Student: The target is the TY-Chap N-terminal domain-containing protein from Couchioplanes caeruleus.

Target sequence: MTQDLGRRLPLLPVGDIVILQSGAHYTQVHRDTDELDVEAVSNHHLPAHQQLSAAQQEQLAAAGWTRPAPPATYNWWIRQPAPFSTRDGLRLAERMVAALRDVYGIVSPDTLVEQTDNILD

Starting binder: MITVNEIYEKVKDIPDDDELRKKVLSLLEEDGEEITRKDVRDFVENNVINPTVIMVRQIIKEYIRERQ

The predicted pose of the binder on its target:
Amino acid sequence: MTQDLGRRLPLLPVGDIVILQSGAHYTQVHRDTDELDVEAVSNHHLPAHQQLSAAQQEQLAAAGWTRPAPPATYNWWIRQPAPFSTRDGLRLAERMVAALRDVYGIVSPDTLVEQTDNILD
Amino acid sequence: MITVNEIYEKVKDIPDDDELRKKVLSLLEEDGEEITRKDVRDFVENNVINPTVIMVRQIIKEYIRERQ
């Protein structure tokens, strides 16, 4: 999963979205004109019984995710400017999968669903 | 007449995907006959992208395609 996703990210057409999801927990990447915008779901969008603890939020920060700052941003985010190397794609994919596994507690990949779309289409 | 954003606001808190889909289709059948692909594109441009926004977009685009 991670290596396949990572090799795809540098090649995403503009407008493409890839979402990895299990229930309320998700990470996603959006290919915009000059960047990849990567997000991990925050307490602004999580239900009350699934709110991240302070320790979990510090895990995301230590892993390189930028903390949400409403109203400009509502999720944790990483922005990768173009051009994209294979190494960039692999790093971003690992960040997306690691957040789900290590912070959100999704240890079984059987529950992860991948959604894809192109929002310009 | 209902807008795409009004549909989204009515369904965004439904946790079950099948229930959400059924509600979207019900609203489209009642009031959605004039919704266009441009309306869907405008909806995405005016909202923060998330899995529910994408799901609503996909359901409505499928509905529009089948209406033709």

Nothing here has been made or tested, so all structures and binding outcomes are predictions.

In the first trial, is the binder's Arg57 to Tyr variant predicted to bind worse?

Tutor: Yes, far worse. Arg57, in the binder's fourth helix, lies against the target's Asp117 and Ile119, forms a salt bridge with Asp117, and hydrogen-bonds to the backbone of Asn118 and Asp121. With tyrosine, no reliable complex emerges. A neutral ring probably cannot replace arginine's charge and spread of hydrogen-bond donors. The starting design remains the incumbent, our best so far.

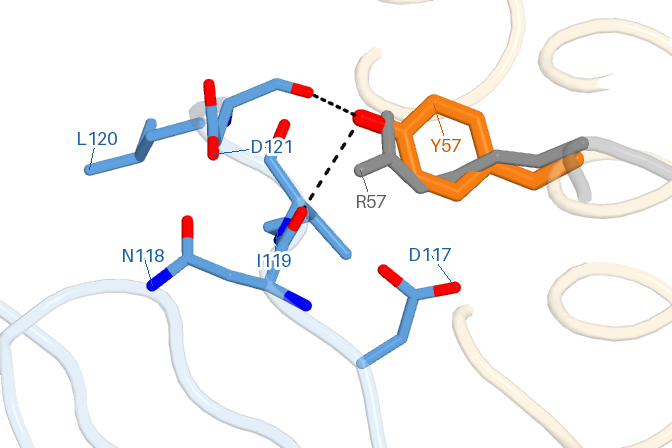
Arg57 to Tyr beside target residues Asp117 through Asp121, with the old side chain gray, the new one orange and the target's residues blue. Each close-up shows one of several predicted models, with close polar atoms joined by dashes; the text goes by what most predictions agree on, which may be fewer bonds.

Student: How would Arg57 to Gln change the interaction?

Tutor: It is predicted to weaken it. Glutamine hydrogen-bonds to the target's Asp117 but loses the salt bridge, packing and backbone bonds. Elsewhere, binder Arg37 gains a bond to the target's Asp121 backbone, and binder Lys61 pairs with Asp117, apparently without making up the loss. Arg57 stays.

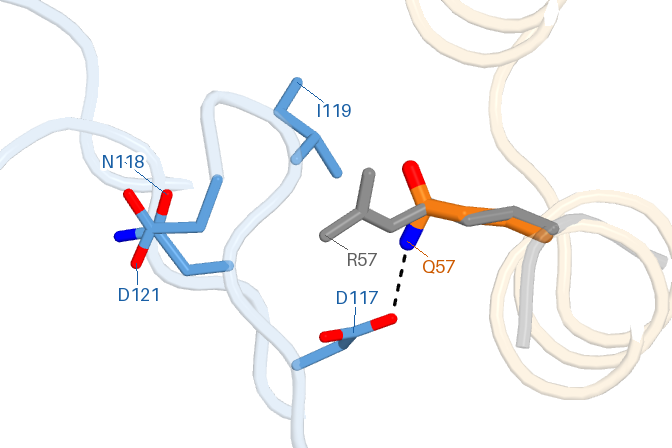
Arg57 to Gln, with target Asp117, Asn118, Ile119 and Asp121.

Student: What do you predict for target engagement with Ser26 to Glu, Ile49 to Phe and Ile54 to Phe together?

Tutor: Probably far weaker engagement, so all are dropped. Binder Ser26, in the second helix, has no lasting contact. Ile49, in a binder loop, rests on the target's Ile17 and His30, with a backbone hydrogen bond to Gln28. Ile54, in the fourth helix, meets the target's Ile17, Ile19 and Asp117. The variant has no dependable docking position. The rings may crowd this largely hydrophobic patch, but no single edit can be blamed.

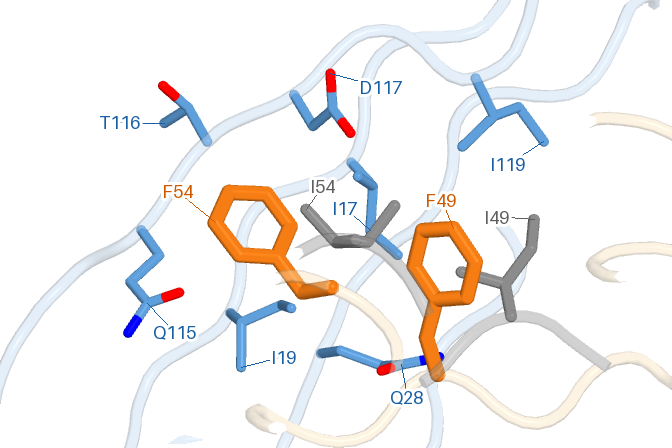
Ile49 to Phe and Ile54 to Phe, with target residues including Ile17, Ile19, Gln28 and Asp117.

Student: Is Gln58 to Tyr something I'd regret ordering, binding-wise?

Tutor: Probably; predicted binding gets much worse. Gln58, in the binder's fourth helix, hydrogen-bonds to the target's Thr116 backbone and to Asp117, which it also leans against. Tyrosine holds no lasting contact, suggesting that its rigid ring cannot reach the partners that the flexible amide does. Gln58 stays.

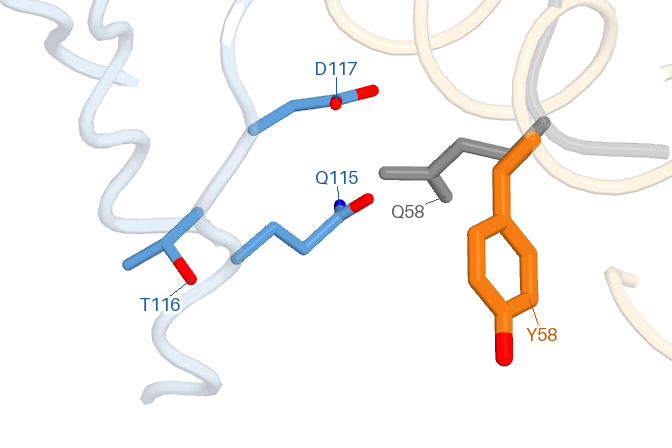
Gln58 to Tyr, with target Gln115, Thr116 and Asp117.

Student: Is combining Arg41 to Lys, Ile54 to Arg and Lys61 to His likely to hurt the interaction?

Tutor: Yes, it likely hurts badly. Originally, Arg41 in the binder's third helix grazes target Leu120, and Lys61 in the fourth hydrogen-bonds to the target's Asp121 backbone. The variant cannot be placed with confidence. Putting a charge at binder position 54, against the target's Ile17 and Ile19, is a plausible cause, though not an isolated one. The incumbent stands.

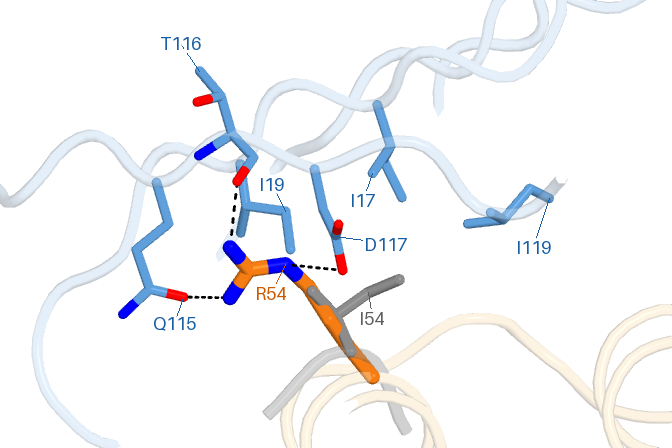
Ile54 to Arg, with target residues including Ile17, Ile19 and Asp117.

Student: If we make Gln58 to Arg, do we lose affinity?

Tutor: Yes, predicted affinity falls. Arginine keeps the bond to the target's Thr116 backbone and still lies against Asp117, where a salt bridge replaces glutamine's hydrogen bond. That looks favorable, so the contacts don't explain the loss. Perhaps another positive charge adds little when binder Arg57 already pairs with Asp117. We keep glutamine.

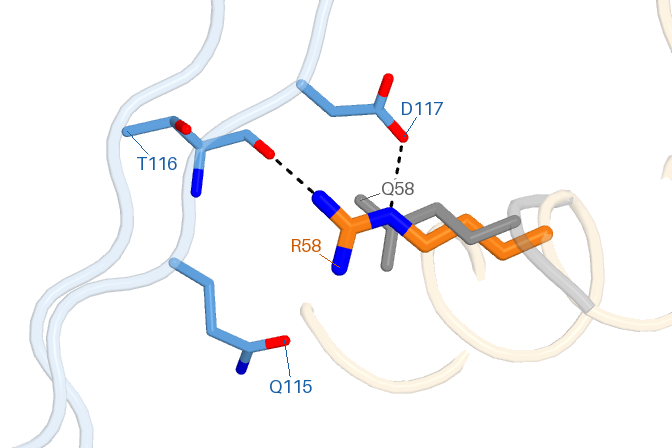
Arg58 in place of Gln58, with target Gln115, Thr116 and Asp117.

Student: Is the Val48 to Pro variant expected to bind worse?

Tutor: No, better, and it becomes the incumbent. Neither residue at this binder loop position keeps in contact with the target. Elsewhere, binder Arg41 settles against target Asp121 and binder Lys61 gains a salt bridge with target Asp117, while binder Gln58 loses its contacts with that aspartate. Proline restricts the backbone, so it may hold neighboring Ile49 ready for binding, but that is an inference.

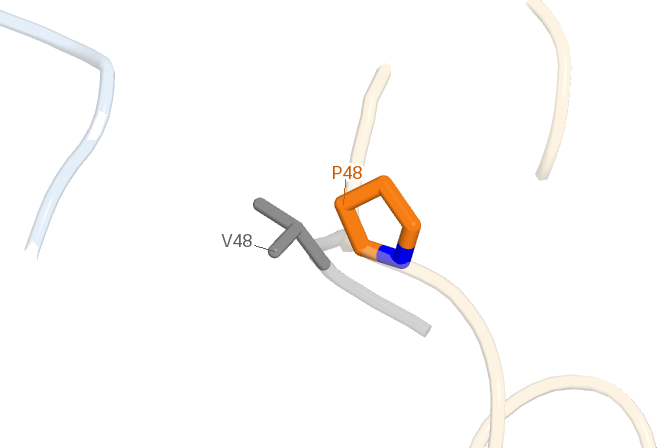
Val48 to Pro, with no target residue near enough to draw.

Student: How would Pro15 to Glu, Asn50 to Thr and Lys61 to Leu together change the interaction?

Tutor: They are predicted to strengthen it, and all join Pro48 in the new incumbent. In the binder's loops, Glu15 brushes the target's Pro47 and His49, where proline had no regular contact. Thr50 rests against target His45, whereas asparagine only skimmed Ile19, Tyr26 and Gln28. Leu61 gives up the salt bridge with target Asp117 and makes no lasting contact. Binder Gln58 regains its hydrogen bond and packing with Asp117, while binder Arg41 stops resting on Asp121. Threonine's packing may help, but the credit belongs to the set.

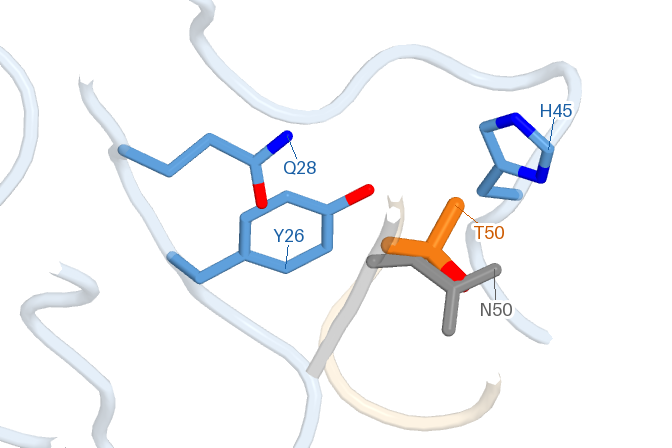
Asn50 to Thr, with target Tyr26, Gln28 and His45.

Student: What happens to target engagement with Glu15 to Thr, Ile49 to Met and Arg57 to Asn?

Tutor: It probably becomes far weaker, so the incumbent stays. No credible pose is left to inspect. The edits disturb binder Glu15's light touch, Ile49's hydrophobic contact and Arg57's polar network at once. Losing arginine is a natural suspect given the earlier trials, but this one cannot separate the causes.

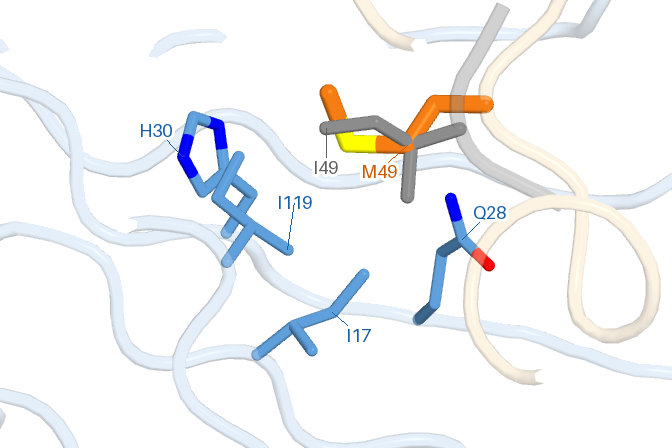
Ile49 to Met, with target Ile17, Gln28, His30 and Ile119.

Student: Would I regret ordering Glu30 to Lys, as far as binding goes?

Tutor: Not really; predicted binding is about unchanged. This position in the binder's second helix has no sustained target contact with either side chain, which probably explains why reversing its charge matters so little. The incumbent keeps Glu30.

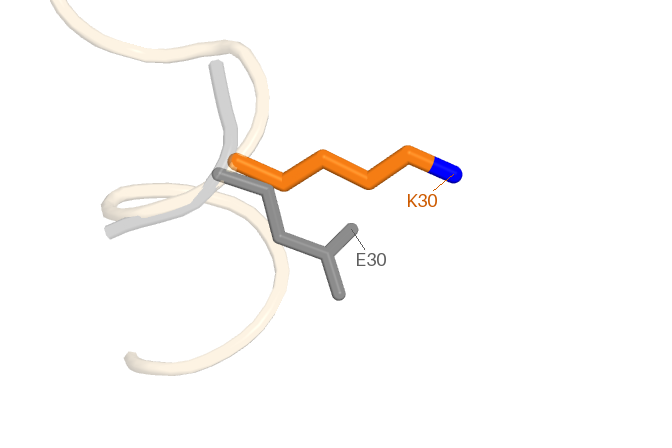
Glu30 to Lys, with no target residue within drawing range.

Student: Could you tell me whether Glu15 to Met, Ile49 to Tyr and Arg57 to Lys are likely to hurt the interaction?

Tutor: Yes, together they likely hurt it greatly, and none is kept. The variant finds no convincing position on the target. Lysine preserves the charge at binder position 57 but lacks the broad guanidinium group that bonds to the target's backbone. Tyrosine might also crowd the target's Ile17 and His30. Either could matter, and Met15's share is unknown.

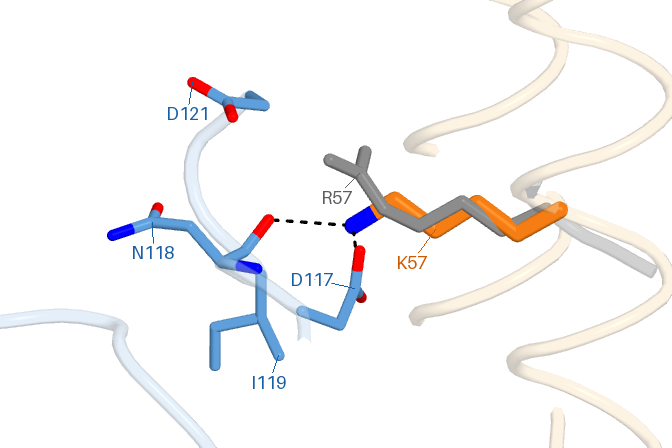
Arg57 to Lys, with target Asp117, Asn118, Ile119 and Asp121.

Student: If we make Ile49 to Trp, Thr50 to Val and Pro51 to Glu, do we lose affinity?

Tutor: Yes, predicted affinity falls sharply, and the incumbent stands. Pro51, at the start of the binder's fourth helix, nestles against the target's Ile19, Gln21 and Tyr26. The edits replace that compact ring with a charge, add bulk at binder position 49 and remove the hydroxyl at 50. No trustworthy complex results, and any of these could contribute.

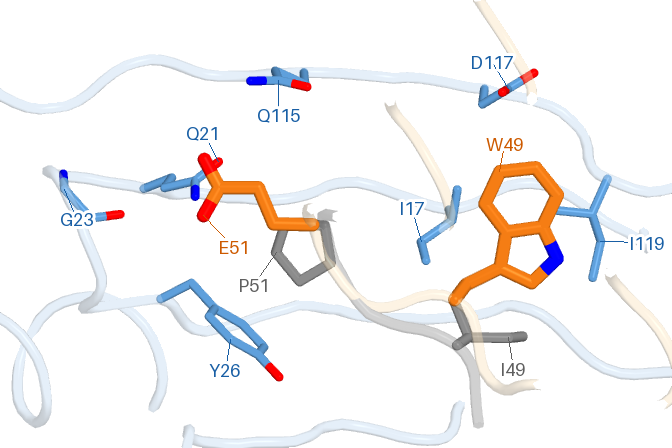
Ile49 to Trp and Pro51 to Glu, laid onto the earlier design's pose, with target residues including Ile17, Gln21 and Tyr26.

Student: Is the Ile49 to Leu variant predicted to bind worse?

Tutor: No, about equally. Leucine keeps the backbone bond to the target's Gln28 and the contact with His30, while trading Ile17 for Ile119. A hydrophobic side chain of the same size seems to fill the space comparably despite branching differently. With no clear gain, Ile49 stays.

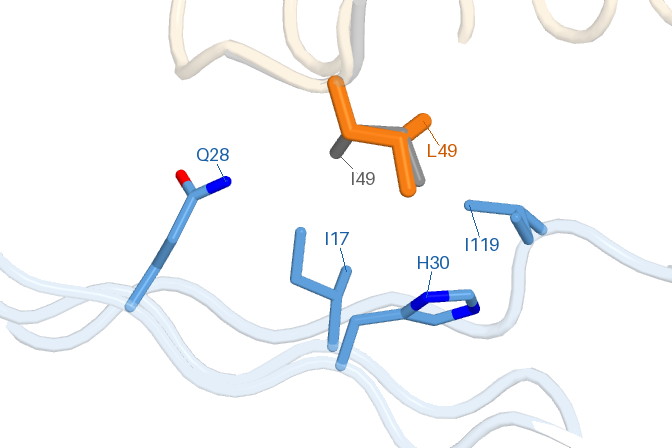
Ile49 to Leu, with target Ile17, Gln28, His30 and Ile119.

Student: How would Asn5 to Glu change the interaction?

Tutor: It likely wouldn't change it. Position 5 lies in the binder's first helix, and neither residue holds a target contact, so the added charge presumably has nothing to act on. Asn5 is retained.

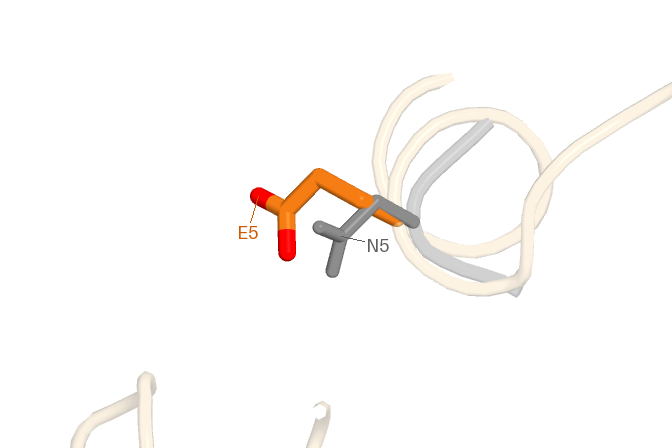
Asn5 to Glu, with no target residue close enough to show.

Student: Predict the consequence of Ile49 to Ala for target engagement.

Tutor: Probably much weaker engagement. The backbone hydrogen bond to the target's Gln28 survives, but alanine's methyl group no longer meets Ile17 or His30. This suggests that the backbone bond is insufficient without side-chain packing. We keep isoleucine.

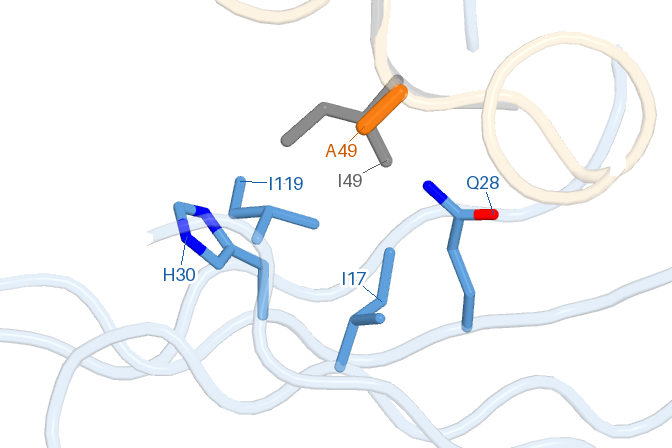
Ile49 to Ala, with target Ile17, Gln28, His30 and Ile119.

Student: Is Arg57 to Asn on its own something I'd regret ordering?

Tutor: Probably; predicted binding gets far worse, so Arg57 stays. No reliable pose remains. Asparagine is neutral and presumably too short to span the target's Asp117 and the backbone of Asn118 and Asp121. This edit alone could account for the earlier loss alongside Thr15 and Met49, so that trial says little about those residues.

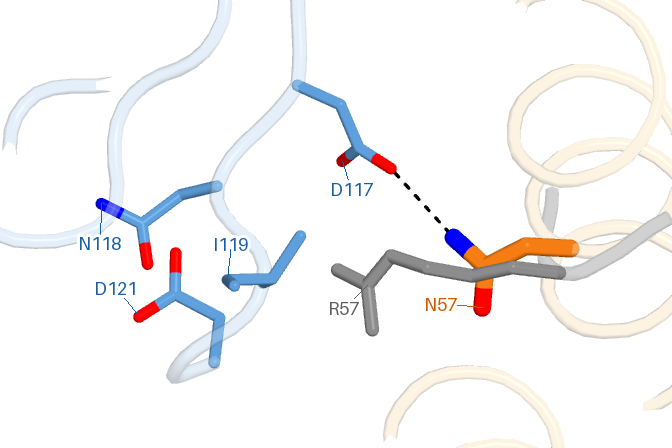
Arg57 to Asn, with target Asp117, Asn118, Ile119 and Asp121.

Student: Is Ile49 to Val likely to hurt the interaction?

Tutor: Yes, it likely hurts, though less than alanine. Valine keeps the target's Ile17 and the backbone bond to Gln28 but loses His30. Leucine reached His30 and roughly matched isoleucine, so enough hydrophobic reach appears to matter here. The incumbent is unchanged.

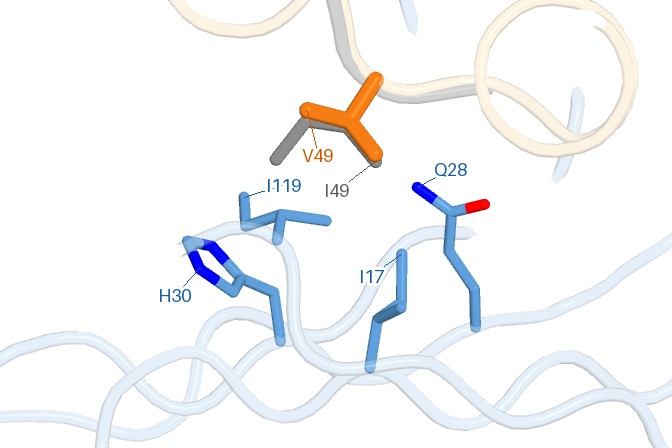
Ile49 to Val, with target Ile17, Gln28, His30 and Ile119.

Student: Do we lose affinity with Arg37 to His, Pro51 to Glu and Arg57 to Val?

Tutor: Yes, predicted affinity drops steeply, and none is adopted. Arg37, in the binder's third helix, only grazes target Asp121, but Pro51 and Arg57 have substantial contacts. The variant has no dependable pose. Valine cannot supply arginine's charge or hydrogen bonds, which may be enough, though the edits aren't separated.

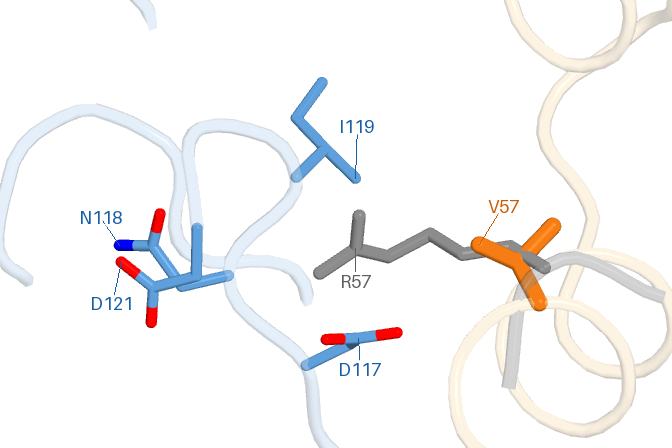
Arg57 to Val, laid onto the earlier design's pose, with target Asp117, Asn118, Ile119 and Asp121.

Student: Which design is best overall?

Tutor: The incumbent carrying Pro15 to Glu, Val48 to Pro, Asn50 to Thr and Lys61 to Leu. It is predicted to bind far better than the start, with a confidently modelled interface.

Final binder: MITVNEIYEKVKDIEDDDELRKKVLSLLEEDGEEITRKDVRDFVENNPITPTVIMVRQIILEYIRERQ

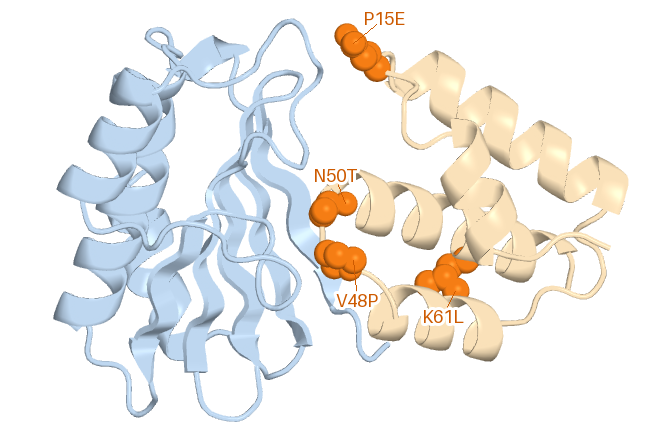
The whole final complex, with the target pale blue, the binder pale orange and side chains that differ from the start as orange spheres.

Student: What does this target want from a binder?

Tutor: The predictions favor polar contacts around the target's Asp117, beside close hydrophobic packing. For the polar part, they favor arginine at binder position 57, pairing with Asp117 and bonding to the nearby backbone, and glutamine at 58. At binder position 49 they favor isoleucine or leucine, reaching target His30 while the backbone bonds to Gln28.

Binder Pro51 and Ile54 cover the target's Ile19 and its neighbors, and binder Val44 meets Ile119. Compact nonpolar side chains look suitable there, though none was varied alone. Proline is favored at binder position 48, and Glu15, Thr50 and Leu61 as a set.

The predictions argue against replacing Arg57, shrinking Ile49, or putting tyrosine or arginine at 58. Aromatic rings at 49 or 54 and charges at 51 or 54 also look risky, but that evidence comes only from combined edits.